# Reviewing an antibody Fv against a DnaB-like N-terminal domain

The starting design is an antibody Fv that sits across two helices and a loop of its target, a DNA helicase DnaB-like N-terminal domain-containing protein from an Acidobacteriota bacterium. Every structure and outcome here is computed, and none is measured.

Target: MDEAERHLSTAEMERSLLAALCASALDPQTHAEILERLAVHTYANPDHKVIFGALLKMPRASAQHIRETLSARLTLLGFPDIDVEPIFELAPPSPERIRTLLHQLSR

Starting design: VH: EVQLVESGGGLVQPGGSLRLSCAASGFTFDKFATSWVRQAPGKGLEWVATIFIKKDKIYYLDSVKGRFTISRDSSKNTLYLQMNSLRAEDTAVYYCAPRTRYNFWYWGQGTLVTVSS VL: DIQMTQSPSSLSASVGDRVTITCKASQNLHLGFAWYQQKPGKAPKTLIYLIDTLETGVPSRFSGSGSGTDFTLTISSLQPEDFATYFCLQFYSELKTFGQGTKVEIK

Folding the sequences together gives this model.
């Protein structure tokens, strides 16, 4: 792991895992592990906690459905001004990267 | 370092007017929605008004609508509460509190307004 | 208007006790809920926002829980500096509403 990866902030790690959830291409076990970790995580960026709450209500949604509907779901939850573009702009992390992120957030 | 200083409180008769000021340093009011919250002596907290980053978005407690005006002067980094037609029930310590969409992340020490004959 | 009802209005407890304060909202708040602490003669400060997120610098003995309309603040082991009044706040609506407060006194 290079030093650039060791300097990711907690908020950047949160964003990367949320991007993984929005891609919906994960095997079911990895998807469940992300959900379990993010459910107990103490969020550095509170927007990420709210985005996670919205994603929990979309457990089988395709990546395209999430992209099309996430802002509307956030509006229904009372958060119309949250910017979701940072989540969708980030390339989803690889399965190996996900496991590293999950380990780093557990510490 | 963040600092908020409220001022302009005092004694005033019913029907009178006061202008409260909240001077900020360490952040700008242009970056945060900001509220006035009041607390009557020995009582709980009551939200009064909010001015959002976009100046045309302002909300008031129903009982102060038409009597109080919240405003912001960006050149002085100062928030104001103009209070007209004051009533005894307006007696309170008034706090200036910038907020996110989730919480009031800082509070001044407050300024006391007493409305009595 | 969203009404917030706290219970109890006051309590007395000993150092080391587990203390629980509840707040009930007149409608679903989703994540728009916070707890504040106020000591005599001081401005309030945030303890918890988004139901269960601790504000920076708040000791881990404080925790928040709940969902929908029912919310709980727990102090796991009461300390002398926790003598204060605690307020719940709904942050869901632009017309913010506080609970009436719970005064915690140390025996």
């Amino acid at each position: 792991m290079d030093e650039a990866e060791r300097h990711l902030s907690t908020a950047e790690m949160e964003r990367s895992l949320l991007a993984a959830l929005c891609a919906s291409a994960l095997d079911p076990q990895t998807h469940a592990e992300i959900l379990e970790r993010l459910a107990v995580h103490t969020y550095a960026n509170p927007d990420h906690k709210v985005i996670f709450g919205a994603l929990l209500k979309m457990p089988r949604a395709s990546a395209q459905h999430i992209r099309e509907t996430l802002s509307a779901r956030l509006t229904l939850l009372g958060f119309p001004d949250i910017d979701v573009e940072p989540i969708f702009e980030l390339a989803p992390p690889s399965p190996e990267r996900i496991r590293t992120l999950l380990h780093q957030l557990s510490r | 370092e963040v600092q908020l200083v409220e001022s302009g409180g005092g004694l005033v008769q019913p029907g009178g007017s006061l202008r409260l000021s909240c001077a900020a340093s360490g952040f700008t009011f242009d970056k945060f929605a900001t509220s006035w919250v009041r607390q009557a002596p020995g009582k709980g907290l009551e939200w009064v008004a909010t001015i959002f980053i976009k100046k045309d978005k302002i909300y008031y407690l129903d009982s102060v609508k038409g009597r109080f005006t919240i405003s912001r002067d960006s050149s002085k980094n100062t928030l104001y509460l103009q209070m007209n037609s004051l009533r005894a029930e307006d007696t309170a310590v008034y706090y200036c509190a910038p907020r996110t969409r989730y919480n009031f992340w800082y509070w001044g020490q407050g300024t006391l307004v007493t409305v009595s004959s | 208007d969203i009404q917030m009802t706290q219970s109890p209005s006051s309590l007395s407890a000993s150092v080391g006790d587990r203390v629980t304060i509840t707040c009930k909202a007149s409608q679903n708040l989703h994540l728009g809920f916070a707890w504040y602490q106020q000591k005599p003669g001081k401005a309030p400060k945030t303890l918890i926002y988004l139901i269960d997120t601790l504000e920076t610098g708040v000791p881990s003995r404080f925790s928040g829980s709940g969902s929908g309309t029912d919310f709980t603040l727990t102090i796991s082991s009461l300390q002398p500096e926790d003598f204060a009044t605690y307020f719940c706040l709904q942050f869901y609506s632009e017309l913010k509403t506080f609970g009436q407060g719970t005064k915690v006194e140390i025996k």

HC and LC mark the antibody's heavy and light chains, each numbered sequentially; residues without a prefix belong to the target.

In CDR-H3, HC R101 and HC Y102 engage helical D47 and the loop residue F79. In CDR-L2, LC L50 rests against P46, K49 and V50, while LC D52 and LC T53 make polar contacts with K49. CDR-L1 and CDR-L3 reach L77, at the end of another helix. Each mutant is compared with the template, the leading design at that point, initially this Fv.

## HC K57Y + HC Y102L

HC K57, in CDR-H2, has no lasting target contact. HC Y102 lies against P46, D47, V50 and F79 and hydrogen-bonds to D47. Predicted binding is sharply reduced, and the mutant cannot be placed reliably. Leucine lacks the ring and hydroxyl, which may matter in this setting.

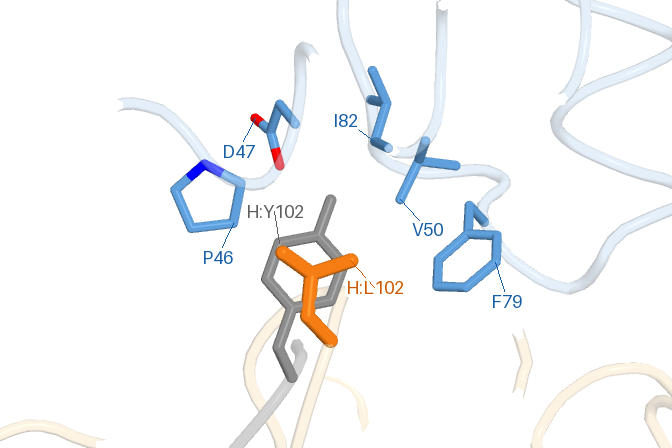
HC Y102L beside target P46, D47, V50, F79 and I82, with the old side chain gray, the new one orange and the target blue. Here and below, any dashes link polar atoms that lie close in one sampled model; a bond that most other predictions lack is treated as absent in the text.

## HC K57N + LC L31E

HC K57 is again replaced, along with LC L31, which touches V50 and F79. The modelled interaction gets much weaker, with no dependable pose. A carboxylate probably suits this hydrophobic patch poorly.

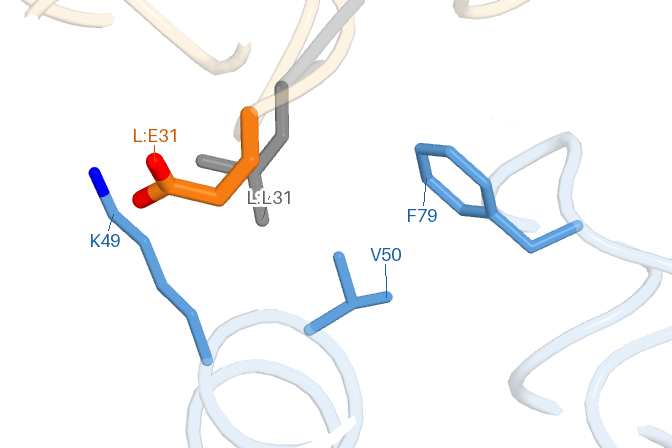
LC L31E with target K49, V50 and F79.

## HC R101A + LC L31F

HC R101 forms a salt bridge with D47 and leans on F79 and I82; LC L31 meets F79 too. This mutant is predicted to bind far worse, and its position is uncertain. Alanine gives up charge and reach, while phenylalanine may crowd the patch.

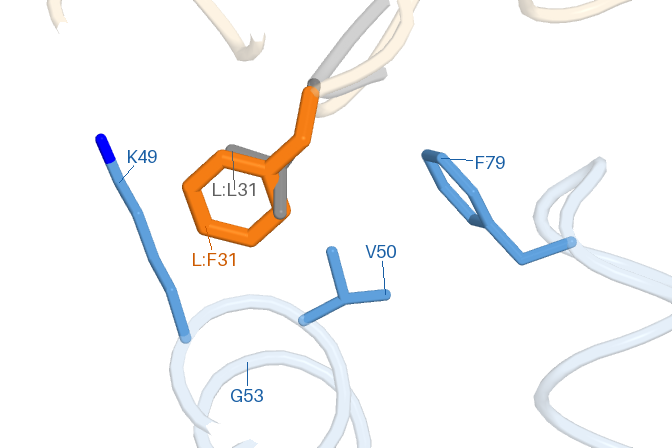
LC L31F with target K49, V50, G53 and F79.

## HC F29L + HC Y102G

HC F29, in CDR-H1, makes no steady contact, whereas HC Y102 spans P46 to F79. Predicted binding is greatly reduced and no clear pose emerges. Glycine may loosen CDR-H3, and the leucine could disturb CDR-H1 from within.

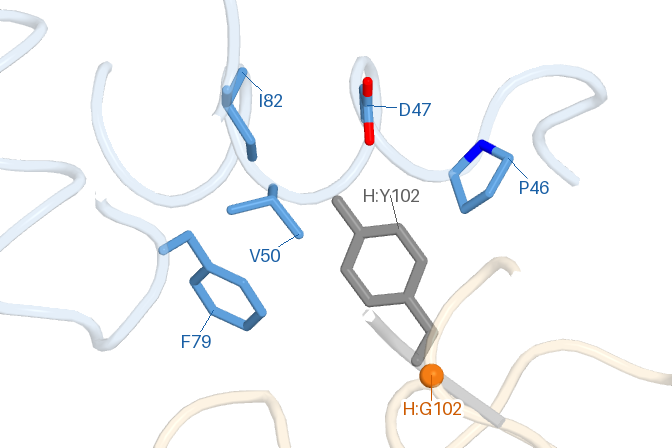
HC Y102G, overlaid on the template's pose, with target P46, D47, V50, F79 and I82.

## HC R101S + HC Y102F + LC H30R

Both HC residues make polar contacts with D47, and LC H30 touches L77. The modelled interaction gets far weaker, leaving the placement unresolved. Serine cannot form the salt bridge and phenylalanine has no hydroxyl, so D47 may be left without side-chain partners.

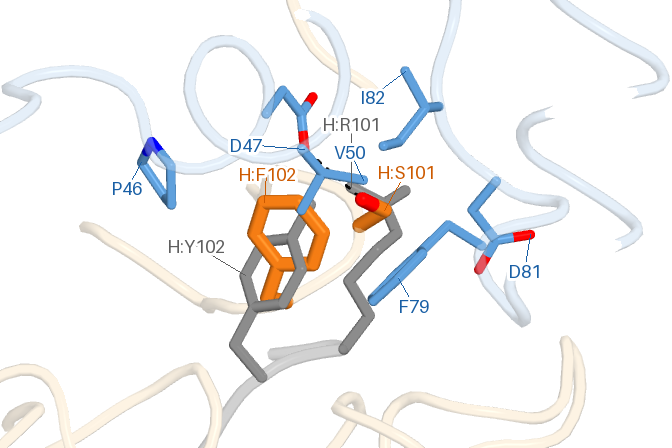
HC Y102F and HC R101S with target P46, D47, V50, F79, D81 and I82.

## HC R101K + HC Y102K + LC L31R

All the replaced residues touch F79, and the HC pair also holds D47. The mutant is predicted to bind much worse and has no trustworthy pose. New positive charges near hydrophobic V50 and F79, and near K49, are a plausible cause.

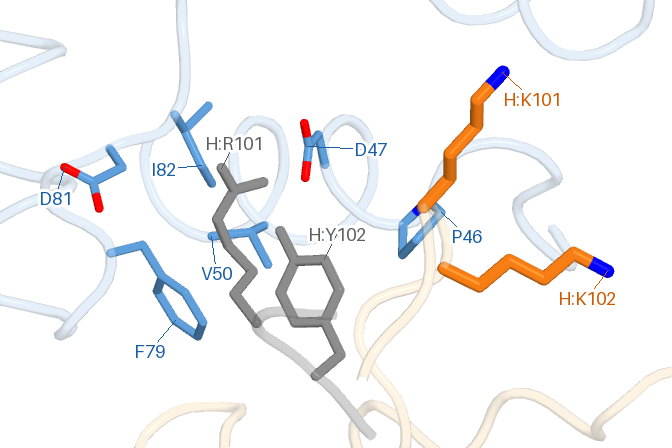
HC Y102K and HC R101K, overlaid on the template's pose, with target P46, D47, V50, F79, D81 and I82.

## HC R101G + LC Y92F

HC R101 pairs with D47, and LC Y92, in CDR-L3, covers L77 and G78. Predicted binding is strongly reduced, with no settled orientation. Losing the whole arginine side chain seems likelier to matter than losing a hydroxyl, though neither is tested alone.

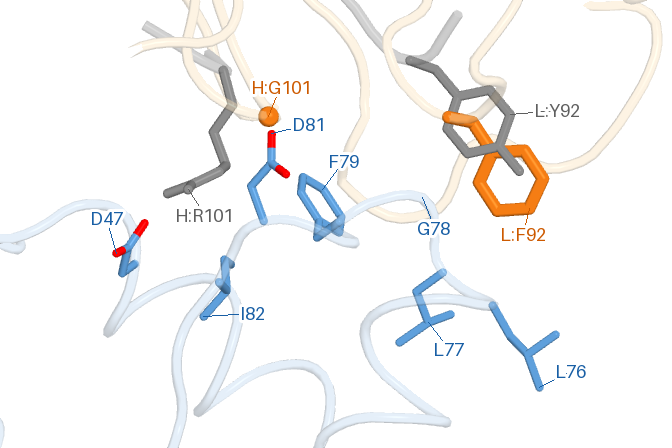
HC R101G and LC Y92F with target D47, L76, L77, G78, F79, D81 and I82.

## HC Y102Q + LC L31R

HC Y102 and LC L31 share the V50 and F79 patch. The modelled interaction gets much weaker, and the complex is poorly defined. Polar replacements probably cover this nonpolar surface badly. The starting design remains the template.

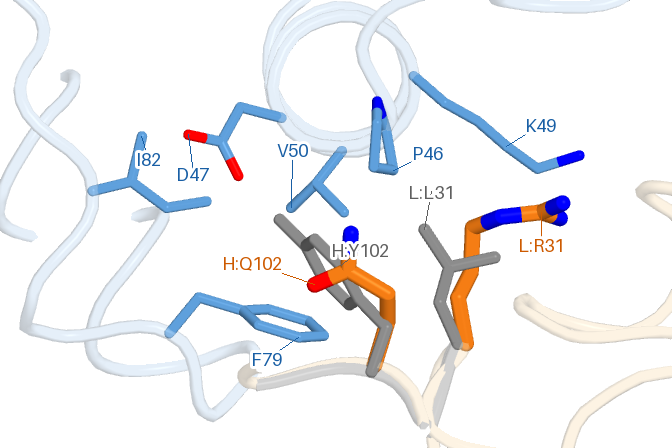
HC Y102Q and LC L31R, overlaid on the template's pose, with target P46, D47, K49, V50, F79 and I82.

## HC T100Y + HC R101K

HC T100 has no consistent contact; its neighbour HC R101 reaches D47, F79 and I82. Predicted binding is improved, and this mutant becomes the template.

HC K101 keeps the D47 salt bridge and the I82 contact, and its backbone hydrogen-bonds to D81, which HC Y100 only grazes. HC R99 gains a hydrogen bond to the G78 backbone, LC L31 reaches K49 and LC L50 reaches F79, while LC Y92 leaves G78. The pair may seat CDR-H3 better along the target loop.

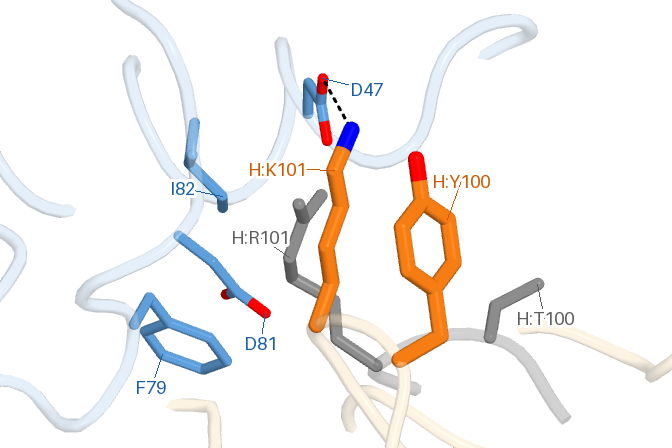
HC R101K and HC T100Y with target D47, F79, D81 and I82.

## HC K101H + HC Y102S + LC Y92F

HC K101 engages D47, D81 and I82. HC Y102 hydrogen-bonds to D47 and touches P46, V50, F79 and I82, while LC Y92 contacts L77. The mutant is predicted to bind far worse, without a credible pose. Shorter, mostly neutral histidine may be a poor substitute for lysine, particularly as the neighbouring ring is also removed.

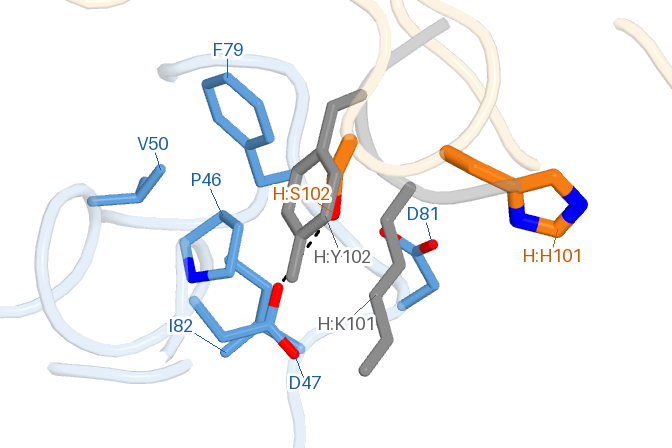
HC Y102S and HC K101H with target P46, D47, V50, F79, D81 and I82.

## HC Y102A + LC H30E + LC G32S

HC Y102 fills the space among P46, D47, V50, F79 and I82. In CDR-L1, LC H30 touches L77 and LC G32 just brushes F79. The modelled interaction gets much stronger, and these mutations carry forward.

The pose shifts. HC A102 still touches P46, D47 and F79 and hydrogen-bonds to D47 through its backbone. LC E30 stays against L77 and forms a salt bridge with R73, while LC S32 hydrogen-bonds to the L77 backbone. CDR-H2 joins in, with HC F52 against P80 and D81 and the HC I53 backbone bonded to D81. HC K101 loses its D47 salt bridge and its D81 contacts.

The tyrosine is therefore dispensable in this combination. Alanine may allow a reseating that the new LC contacts stabilize, but the contributions cannot be separated.

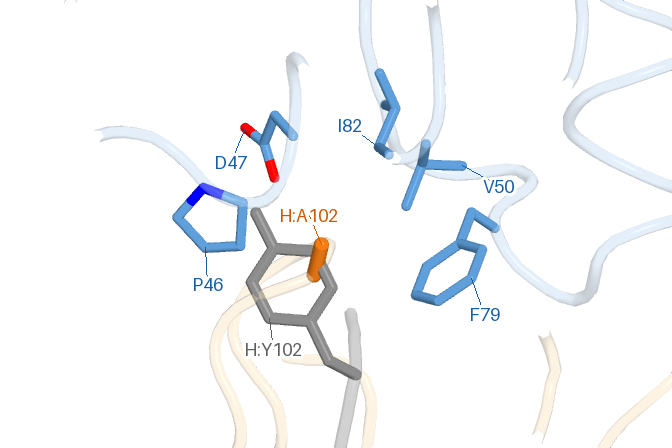
HC Y102A with target P46, D47, V50, F79 and I82.

## HC R99K + HC Y100I + LC S93T

HC R99 hydrogen-bonds to the G78 backbone and lies against F79, and HC Y100 has no stable contact. LC S93 shares a backbone-to-backbone hydrogen bond with L76. Predicted binding is markedly reduced.

HC K99 preserves the arginine's contacts and HC I100 skims D81, but LC T93 disengages. HC F52 and HC I53 lose their packing and hydrogen bond to D81, respectively, and HC K101 leaves I82. The β-branched replacements may distort their loops.

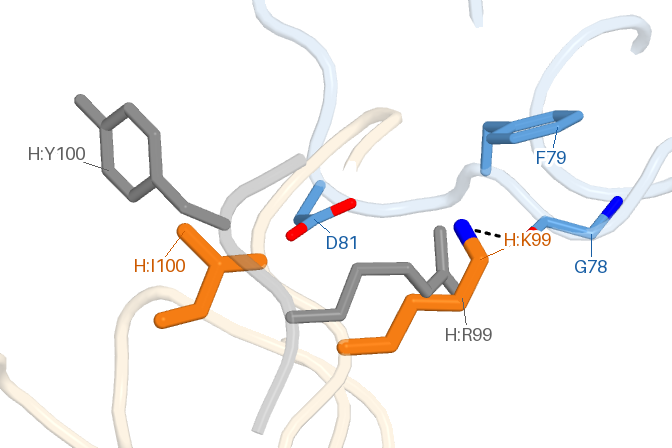
HC R99K and HC Y100I with target G78, F79 and D81.

## HC R99S + LC S93F

HC R99 holds G78 and F79, and LC S93 holds the L76 backbone. This mutant is predicted to bind much worse and cannot be positioned with confidence. Serine is probably too short to reach G78, and phenylalanine may obstruct the approach to L76.

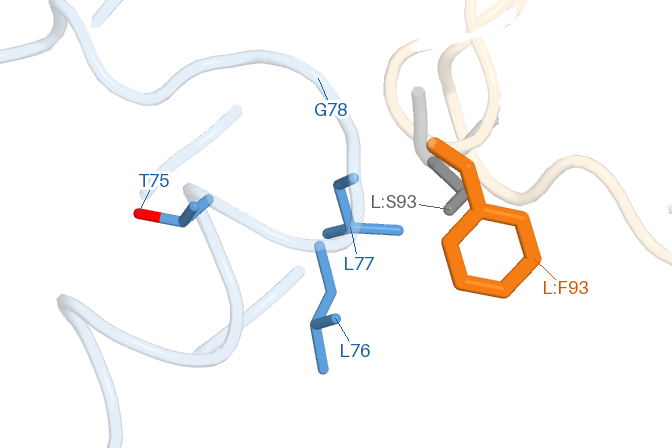
LC S93F with target T75, L76, L77 and G78.

## HC A33V + HC N103R

HC A33, in CDR-H1, lightly touches D81; HC N103, in CDR-H3, rests on P46. The modelled interaction gets far weaker, and no reliable arrangement is found. Both replacements are larger, so crowding is a possible explanation.

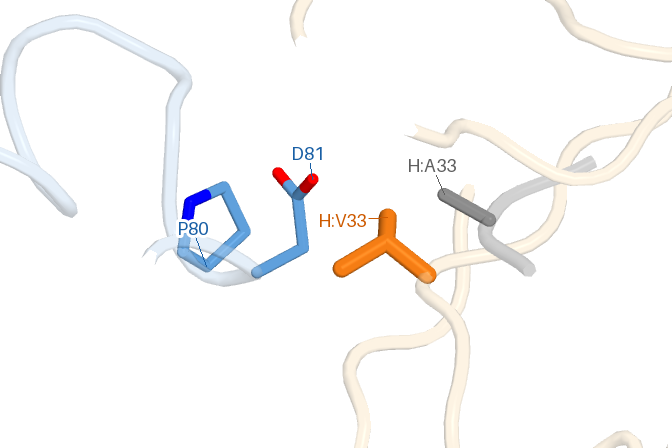
HC A33V with target P80 and D81.

## HC I53P + LC S93G

HC I53 lies against D81 and hydrogen-bonds to it through its backbone, while LC S93 bonds to the L76 backbone. The mutant is predicted to bind better and becomes the template.

HC P53 keeps the D81 packing but lacks the amide hydrogen to donate a bond. LC G93 retains the L76 bond. HC K101 regains contact with D81, while HC K54 loses a hydrogen bond to the P80 backbone. These contacts do not clearly explain the gain; proline may stiffen CDR-H2, or glycine may ease the fit.

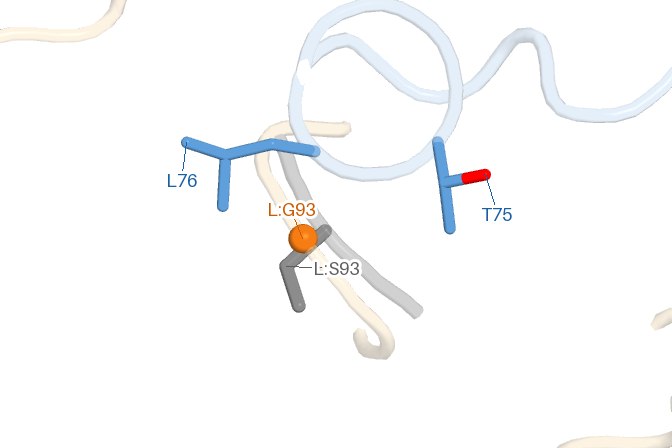
LC S93G with target T75 and L76.

## HC A33F + LC S32N

HC A33 sits at the fringe of D81, and LC S32 hydrogen-bonds to the L77 backbone. Predicted binding is greatly reduced, so the template stays.

HC F33 contacts P80 and D81, and LC N32 keeps the L77 bond while adding F79. LC E30 gains a salt bridge with K57, and LC L31 touches V50. However, HC R99 and LC L50 lose F79, and HC N103 loses P46. The added bulk may displace central contacts that are worth more than the new ones.

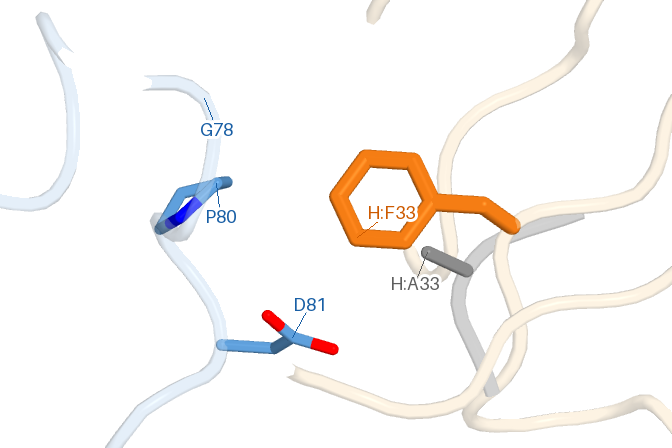
HC A33F with target G78, P80 and D81.

## The final design and what the target favors

The best design carries HC I53P + HC T100Y + HC R101K + HC Y102A + LC H30E + LC G32S + LC S93G. It is predicted to bind far better than the start, with a confidently modelled interface.

Final design: VH: EVQLVESGGGLVQPGGSLRLSCAASGFTFDKFATSWVRQAPGKGLEWVATIFPKKDKIYYLDSVKGRFTISRDSSKNTLYLQMNSLRAEDTAVYYCAPRYKANFWYWGQGTLVTVSS VL: DIQMTQSPSSLSASVGDRVTITCKASQNLELSFAWYQQKPGKAPKTLIYLIDTLETGVPSRFSGSGSGTDFTLTISSLQPEDFATYFCLQFYGELKTFGQGTKVEIK

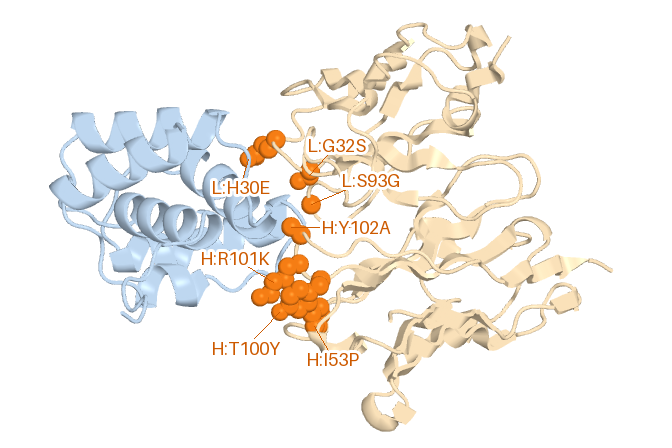
The final complex, with the target pale blue, the binder pale orange and side chains that differ from the start as orange spheres.

The predictions favor broad coverage of F79, supplied by HC R99, HC A102, HC W105, LC L50 and LC F91, and of P46, supplied by HC A102, HC N103, LC Y49 and LC L50. Acidic side chains suit the flanking basic residues: LC E30 pairs with R73 and LC D52 with K49.

Exposed target backbone offers further anchors, with long HC R99 reaching G78, small LC S32 bonding to L77 and LC G93 to L76. A long basic side chain appears to suit HC 101, although the D47 salt bridge need not persist. Alanine suits HC 102 alongside LC E30 and LC S32, and proline suits HC 53 alongside LC G93.

The predictions disfavor charge at LC 31, short side chains at HC 99 or HC 101, and extra bulk at HC 33 or LC 93. Because every mutant combines mutations, these preferences are inferences about combinations and may not hold singly.